Reshaping an antibody Fv against a Roadblock/LAMTOR2 domain protein

The surface that the binder covered was a mostly helical stretch near the end of the target sequence, where hydrophobic side chains lay among polar and charged ones. The target was a Roadblock/LAMTOR2 domain-containing protein from the Microgenomates group, and the binder was an antibody Fv. Every structure and outcome here reflected a prediction model's reading of the interface, not an experiment.

The target sequence, possibly one domain of the protein, was: MDNQPQPNQYQQVLTDLIKKQMVMLGPNVALGQARKVAGLTVSDDGTVSSISGDPQAVLSAVAKQYMALSGAIAQMTLESIIAKYPGIKI

The starting design was: VH: EVQLVQSGAEVKKPGSSVKVSCKASGGTFSTDINSWVRQAPGQGLEWMGGIFLFFDTINYAQKFQGRVTITADESTSTAYMELSSLRSEDTAVYYCARFPFFYRNNGDNINSWGQGTLVTVSS VL: NFMLTQPHSVSESPGKTVTISCTRSSGSFDKLSVYWYQQRPGSAPTTVIYRNDKRPSGVPDRFSGSIDSSSNSASLTISGLKTEDEADYYCQSFDSSSFYVVFGGGTKLTVL

A model of the two together, with the target as the first chain:
Amino acid sequence: MDNQPQPNQYQQVLTDLIKKQMVMLGPNVALGQARKVAGLTVSDDGTVSSISGDPQAVLSAVAKQYMALSGAIAQMTLESIIAKYPGIKI
Amino acid sequence: EVQLVQSGAEVKKPGSSVKVSCKASGGTFSTDINSWVRQAPGQGLEWMGGIFLFFDTINYAQKFQGRVTITADESTSTAYMELSSLRSEDTAVYYCARFPFFYRNNGDNINSWGQGTLVTVSS
Amino acid sequence: NFMLTQPHSVSESPGKTVTISCTRSSGSFDKLSVYWYQQRPGSAPTTVIYRNDKRPSGVPDRFSGSIDSSSNSASLTISGLKTEDEADYYCQSFDSSSFYVVFGGGTKLTVL
């Protein structure tokens, strides 16, 4: 099985993660955390428009920001996204 | 259904070091917390530290800070724990434990424990 | 960090129900954070409860876990006690933001 994730899949994954966190934490807090991560460009509606560098590393860094803030909320959100995007290897 | 197989028992002299390995079969190595837990004779479980590759995080319990080094080789699905400056009170069974951070629907990736590695520190 | 406190020992007769408590010293348990392990003499621990109240495949449904927010405690309940349930039981939790892991001191269950 050589089903490697594409870069645009990581944009979709990160968009979904950020938008879900915007619902849970509010837009200002969720966007503020995401925008601390280098290599990520996020619009005010939570859409990820570009990723530079290793997209797996960017996903992990964004996830870590949300875990530090909201623990189990972020963990449950990440689990639901993993189930939705089976091509993403974590 | 993840199986963890540890390296064999060791007899060490005080002041030396020991390195215990833990090879996993199956599962997703990078998204598990790869922990080390020891148990001295007649005592309870004592967490020593763990490595979590997905978050690039290594944590050590305060008691072992400065003496323990935990590493992982993702390509071989193997975690390592090295404990230096051994004392007689370090005689214990050392367990690796794999704590999944993300659970799949069928629950096939639950917490797993290795068989344990006896380390005896004696002169 | 926090501590987890368990009773040192509990005992109960076959067929009865026992509850082993695990009290967190500070902060609250979350929905995903409590694990219970059974350890028989000479053996590695095995998981009987994960994420507060879930049973791994192969663990009998007479094992159950729960959280009581008012007392900040978790409980392992074993109903229909069997002599094979005689073992040491440990609760374990972690801090989701730091990933630091804490074990309770363990409870020796005797089935009389």

Numbering ran sequentially along each chain, with no antibody scheme. A script chose the substitutions and applied each set to the current lead, the best design so far.

Step 1 combined heavy S30K/F102M with light L32P, and it scored far below the starting design. Heavy F102, in CDR-H3, had rested against target L78, E79 and I82, light L32 had covered target A72, Q75 and M76, and heavy S30 had hydrogen-bonded to the backbone of target I90. The variant could not be placed reliably. Disturbing two hydrophobic side chains at once was a plausible cause.

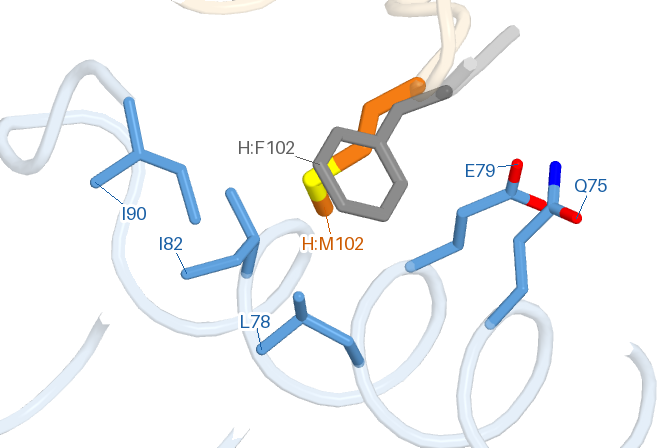
Heavy F102M is shown with target Q75, L78, E79, I82 and I90, the old side chain in gray, the new one in orange and the target's residues in blue. The close-ups each come from a single predicted structure, whose polar contacts are dashed; the description keeps to bonds found in a majority of the models.

Step 2 tried heavy T28E/T31Y with light R51Y, and the predicted effect was strongly negative. In CDR-H1, heavy T31 had leaned on target I90, which heavy T28 only grazed. Light R51, in CDR-L2, had formed a salt bridge with target E79. No trustworthy complex emerged, perhaps because one tyrosine could not supply that charge or the other was too bulky for a threonine's place.

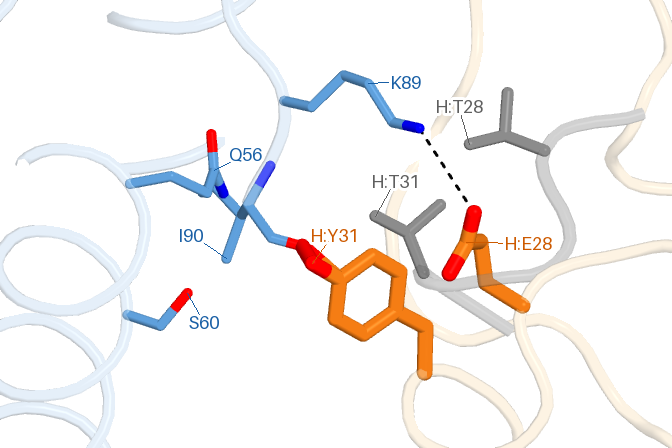
Heavy T28E/T31Y is shown with target Q56, S60, K89 and I90.

Step 3 brought heavy T28S/I110V and light F94Y, and the design ranked higher. Light F94, in CDR-L3, had merely brushed target Q75, whereas tyrosine, the same ring with a hydroxyl, hydrogen-bonded to it. Heavy position 28 still grazed target I90, and heavy position 110 made no lasting contact either way. Heavy F102 gained packing against target Q75, as did heavy Y103 against target E79. The hydrogen bond may have helped, but it was not tested alone. All three substitutions passed into the current lead.

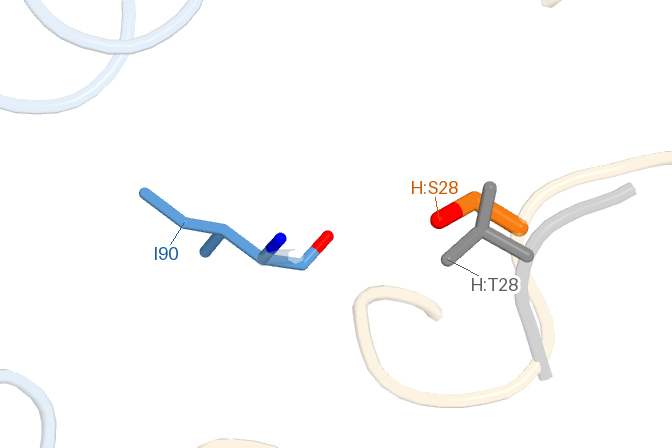
Heavy T28S is shown beside target I90.

Step 4, heavy D56E with light S97R/F99Y, was predicted to weaken binding. Light S97 had sat against target A68, while the long arginine only skimmed target M67 through G71. Light Y99 kept the contact with target M67, and heavy E56 stayed at the fringe of target K64, but heavy T57 lost its hydrogen bond to that lysine. Either that loss or the looser CDR-L3 fit could have been responsible.

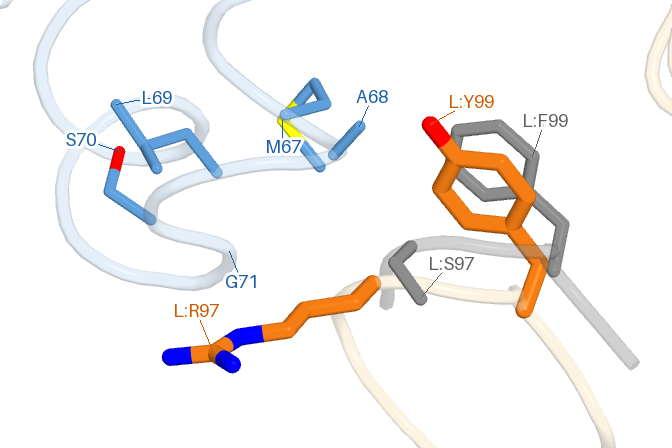
Light S97R/F99Y appears with target M67 through G71.

Step 5 made light Y94L/S97N, which scored above the current lead. Leucine gave up the hydrogen bond to target Q75, and asparagine traded packing against target A68 for glancing contact with M67, A68 and G71. Elsewhere, heavy F54 gained packing with target Q56, heavy F55 with target S60, and light S96 with target A72. Heavy F102, heavy Y103 and light F99 lost packing with target I82, E79 and M67, respectively. This mixed exchange did not clearly explain the gain. Both substitutions were carried forward.

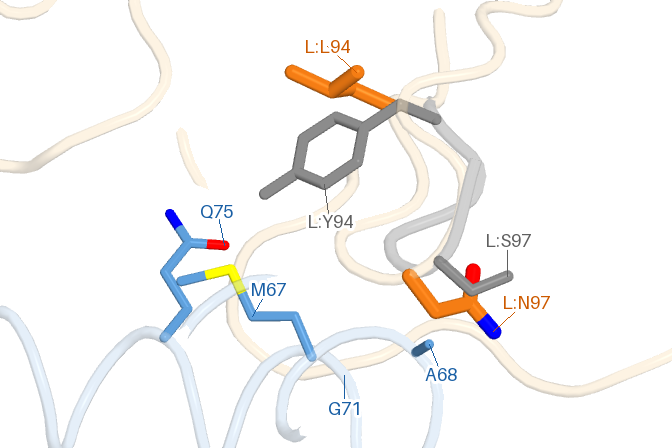
Light Y94L/S97N is drawn with target M67, A68, G71 and Q75.

Step 6 joined heavy F52I to light D53N/L94Y, and the predicted effect was positive. The returning tyrosine restored the hydrogen bond to target Q75, while the other two positions had no stable target contact before or after. Heavy E74, in the framework, gained a salt bridge with target K89, heavy F54 reached target A63, and heavy F102 recovered target I82. The recent contacts of heavy F54 with target Q56 and heavy F55 with target S60 disappeared, as did that of light L32 with target A72. Since designs had improved both on losing and on regaining the tyrosine, its companions may have mattered indirectly, perhaps through loop shape. This variant became the current lead.

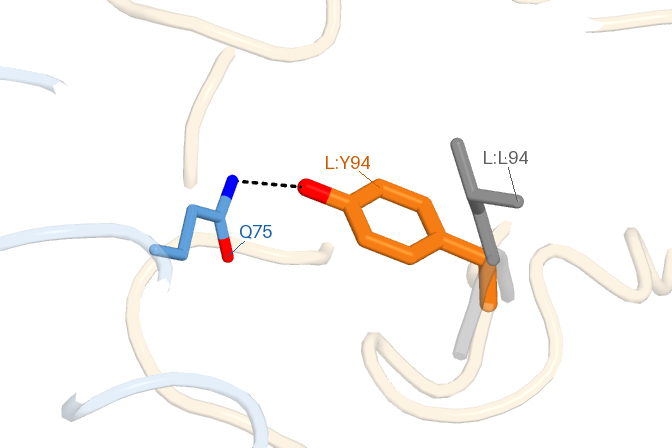
Light L94Y is shown beside target Q75.

Step 7 put heavy F54H/T57Q into CDR-H2 and ranked far lower. Heavy F54 had nestled against target S60, A63 and I90, with a backbone hydrogen bond to S60, and heavy T57 had hydrogen-bonded to target K64. The model found no dependable arrangement afterward. Histidine may have been too polar for that patch, or glutamine too long to stand in for threonine.

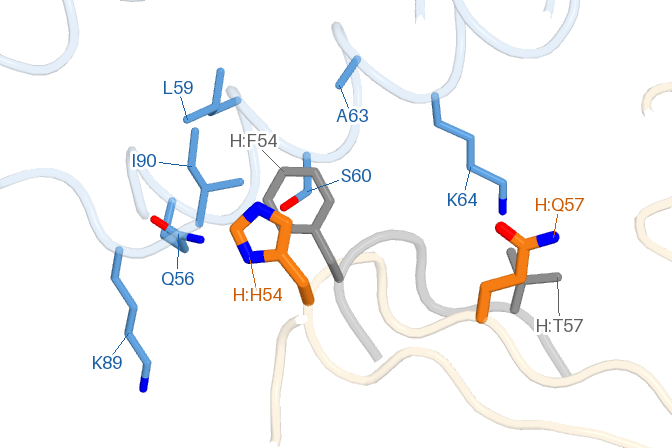
Heavy F54H/T57Q is overlaid on the earlier design's pose, with target residues including S60, A63, K64 and I90.

In step 8, heavy F54W/D56F with light S96R scored below the current lead. The tryptophan spread over target Q56, L59, S60, L78 and I82 and hydrogen-bonded to the backbone of K89, but left A63 and I90. Heavy F56 met target A57, and light R96 kept serine's contacts with target G71 and Q75 while reaching A72. Despite these and other gains, heavy F55, F102 and Y103 lost packing against target A63, I82 and E79, respectively. The larger side chains seemed to win contacts at their neighbors' expense.

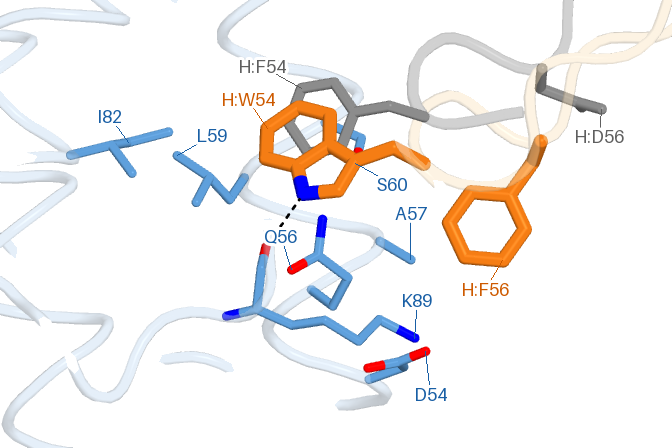
Heavy F54W/D56F appears with target residues including Q56, A57, L59, S60, I82 and K89.

Step 9 paired heavy S30A with light R51K and was predicted to weaken binding. Heavy S30 had no persistent target contact by then, and neither did alanine. Light K51 only brushed target Q75 and E79, where arginine had held a salt bridge to E79. That suggested that positive charge was not enough, and that arginine's reach and broad guanidinium group mattered.

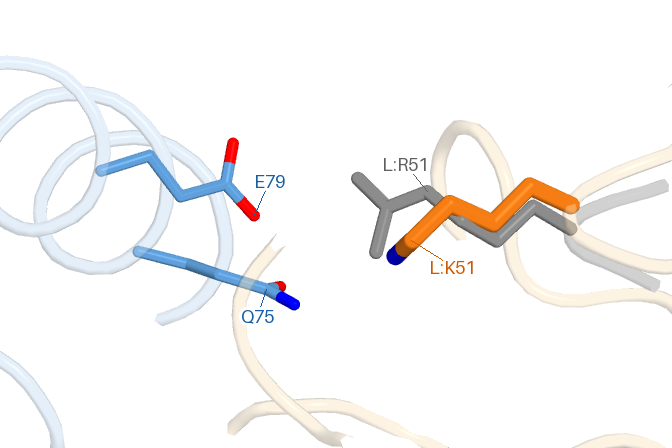
Light R51K is drawn with target Q75 and E79.

For step 10, heavy R104N with light S96N, the predicted effect was large and negative. Heavy R104 had lain along target I82 and hydrogen-bonded to the backbone of I90, while light S96 had fitted against target G71 and hydrogen-bonded to Q75. The new placement was uncertain. Asparagine was possibly too short for the first job or the wrong shape for the second.

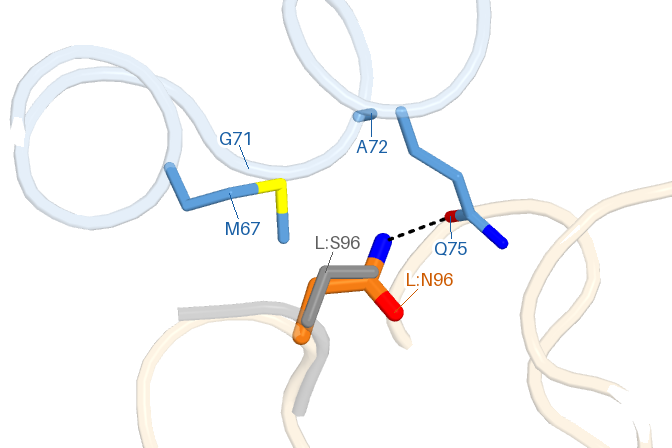
Light S96N is shown with target M67, G71, A72 and Q75.

Step 11 introduced heavy D56I and light R51E, and the variant scored far below the current lead. Heavy D56 had only skirted target K64, but light R51 had been paired with target E79. No reliable complex was available to inspect, though repulsion between the new glutamate and the target's was a likely contributor.

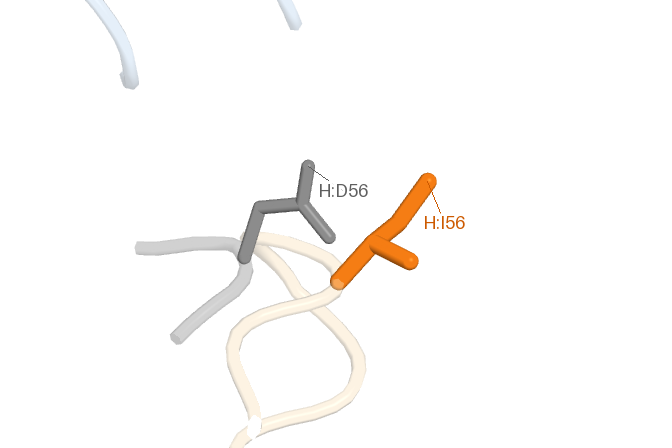
Heavy D56I is overlaid on the earlier design's pose, with no target residue near enough to draw.

With heavy F54L and light N97G/F99R, step 12 ranked much lower. Leucine still met target S60 and I90 but lost A63 and the backbone hydrogen bond to S60. Glycine gave up target A68, and arginine merely grazed target M67 and G71, where light F99 had pressed against the methionine. Heavy D56 gained a salt bridge with target K64, yet heavy F55 lost its backbone bond to that lysine, heavy E74 its bridge to target K89, and heavy Y103 its packing with target E79. Removing aromatic rings from both chains may have loosened the whole fit.

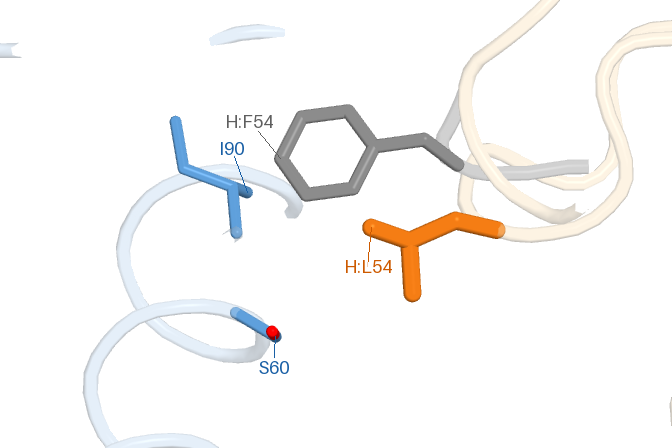
Heavy F54L appears with target S60 and I90, the old binder laid onto the new pose.

Step 13 used heavy F54L/Y103P with light S96L and was predicted to weaken binding greatly. Heavy Y103 had held target E79 through packing and a backbone hydrogen bond, and proline, which constrains the backbone and lacks an amide hydrogen, may have disrupted both. The leucines also removed the ring near target S60 and the hydroxyl near target Q75. With no credible docking, these causes could not be separated.

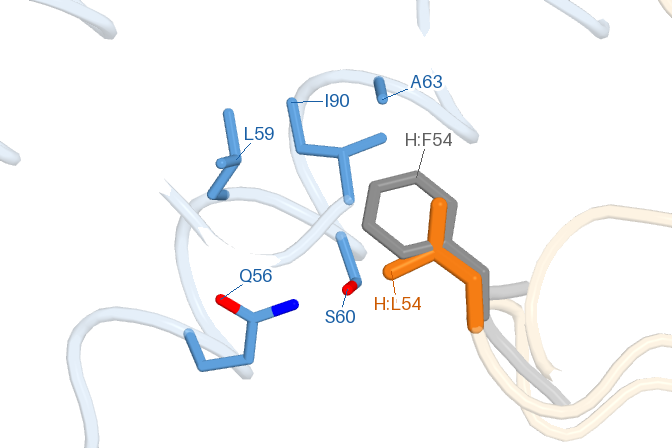
Heavy F54L is overlaid on the earlier design's pose, with target Q56, L59, S60, A63 and I90.

Step 14, heavy F54S/D56T/Y103W, scored far below the current lead, and the model could not settle on a placement. Serine probably covered little of the patch that heavy F54 had occupied at target S60, A63 and I90. Tryptophan might also have crowded target E79, while the threonine replaced a residue only marginally in touch with target K64.

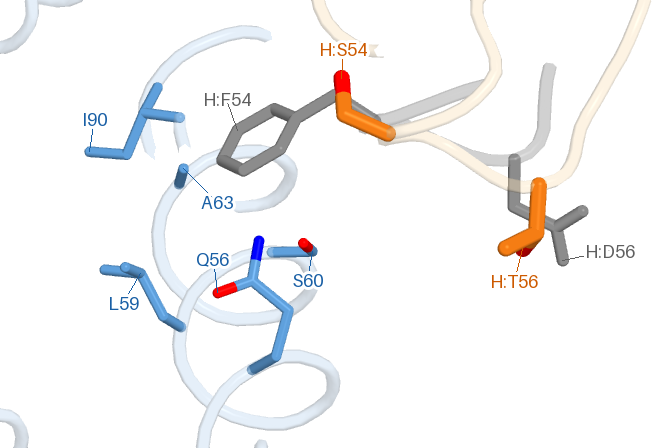
Heavy F54S/D56T is set on the earlier design's pose, with target Q56, L59, S60, A63 and I90.

Step 15 made heavy F55R/F102P, with a strongly negative predicted effect. Heavy F55 had lain across target A63, K64 and M67, and heavy F102 across target Q75, L78, E79, I82 and I90. The variant's position was unresolved. Losing both rings presumably cost much hydrophobic packing, and arginine would have brought a positive charge close to the target's lysine.

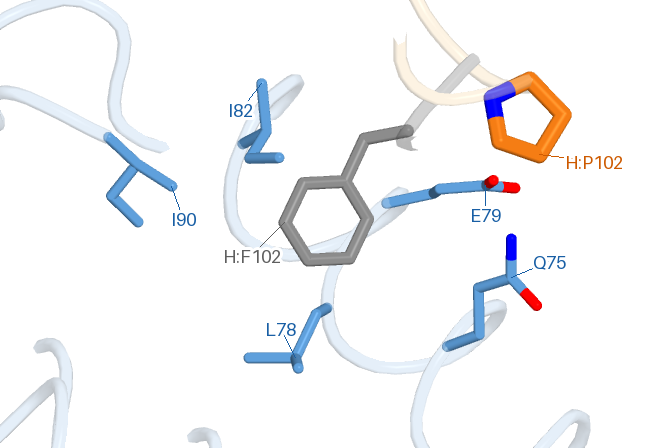
Heavy F102P is overlaid on the earlier design's pose, with target Q75, L78, E79, I82 and I90.

Step 16 tried light R51K/Y94K and ranked far lower. Neither lysine kept a stable contact, so the salt bridge to target E79 and the tyrosine's hydrogen bond to target Q75 both vanished, and light S96 lost its packing against target G71. The drop exceeded that of step 9, which also carried light R51K, suggesting an added cost from lysine at light position 94.

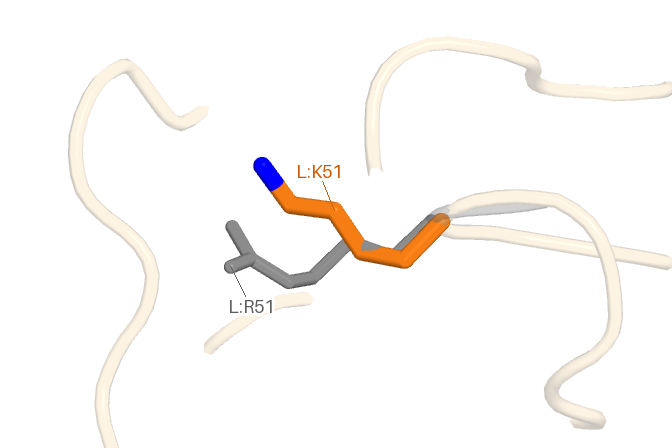
Light R51K is shown with the old binder laid onto the new pose and no target residue near enough to draw.

The best design overall came from step 6. It differed from the start by heavy T28S/F52I/I110V and light D53N/F94Y/S97N, ranked far higher, and had a confidently predicted interface.

Its sequence was: VH: EVQLVQSGAEVKKPGSSVKVSCKASGGSFSTDINSWVRQAPGQGLEWMGGIILFFDTINYAQKFQGRVTITADESTSTAYMELSSLRSEDTAVYYCARFPFFYRNNGDNVNSWGQGTLVTVSS VL: NFMLTQPHSVSESPGKTVTISCTRSSGSFDKLSVYWYQQRPGSAPTTVIYRNNKRPSGVPDRFSGSIDSSSNSASLTISGLKTEDEADYYCQSYDSNSFYVVFGGGTKLTVL

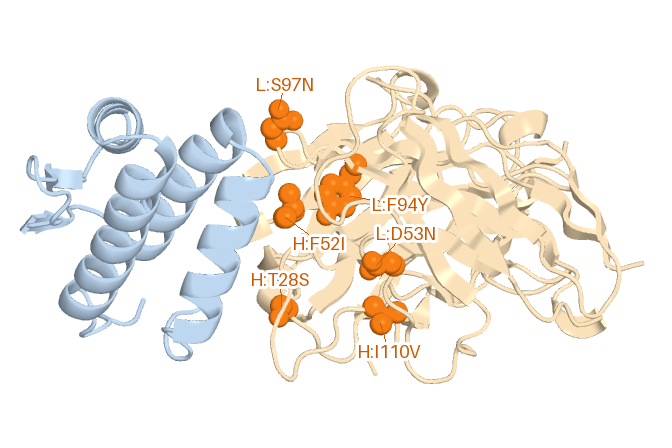
The whole final complex is shown with the target in pale blue, the binder in pale orange and the side chains that differ from the start as orange spheres.

What the predictions favored against this target was an aromatic core: phenylalanines at heavy 54 and 55 over target S60, A63, K64 and M67, and heavy F101, F102 and Y103 along the surface from target M67 to I82. Heavy T31 and light F99 added packing at target I90 and M67. Around the core they favored polar partners of suitable length, most clearly light R51 for target E79, along with heavy T57 for target K64, heavy R104 for the backbone of target I90 and heavy E74 for target K89. Light Y94 and S96 offered hydroxyls to target Q75, although leucine at light 94 also appeared in an improved design.

The predictions disfavored every set that replaced heavy F54 or light R51, put proline into a contacting loop, or brought arginine or lysine into CDR-L3. Because substitutions always came in groups, these preferences remained inferences. The designs that ranked higher had kept the core side chains and changed residues around them.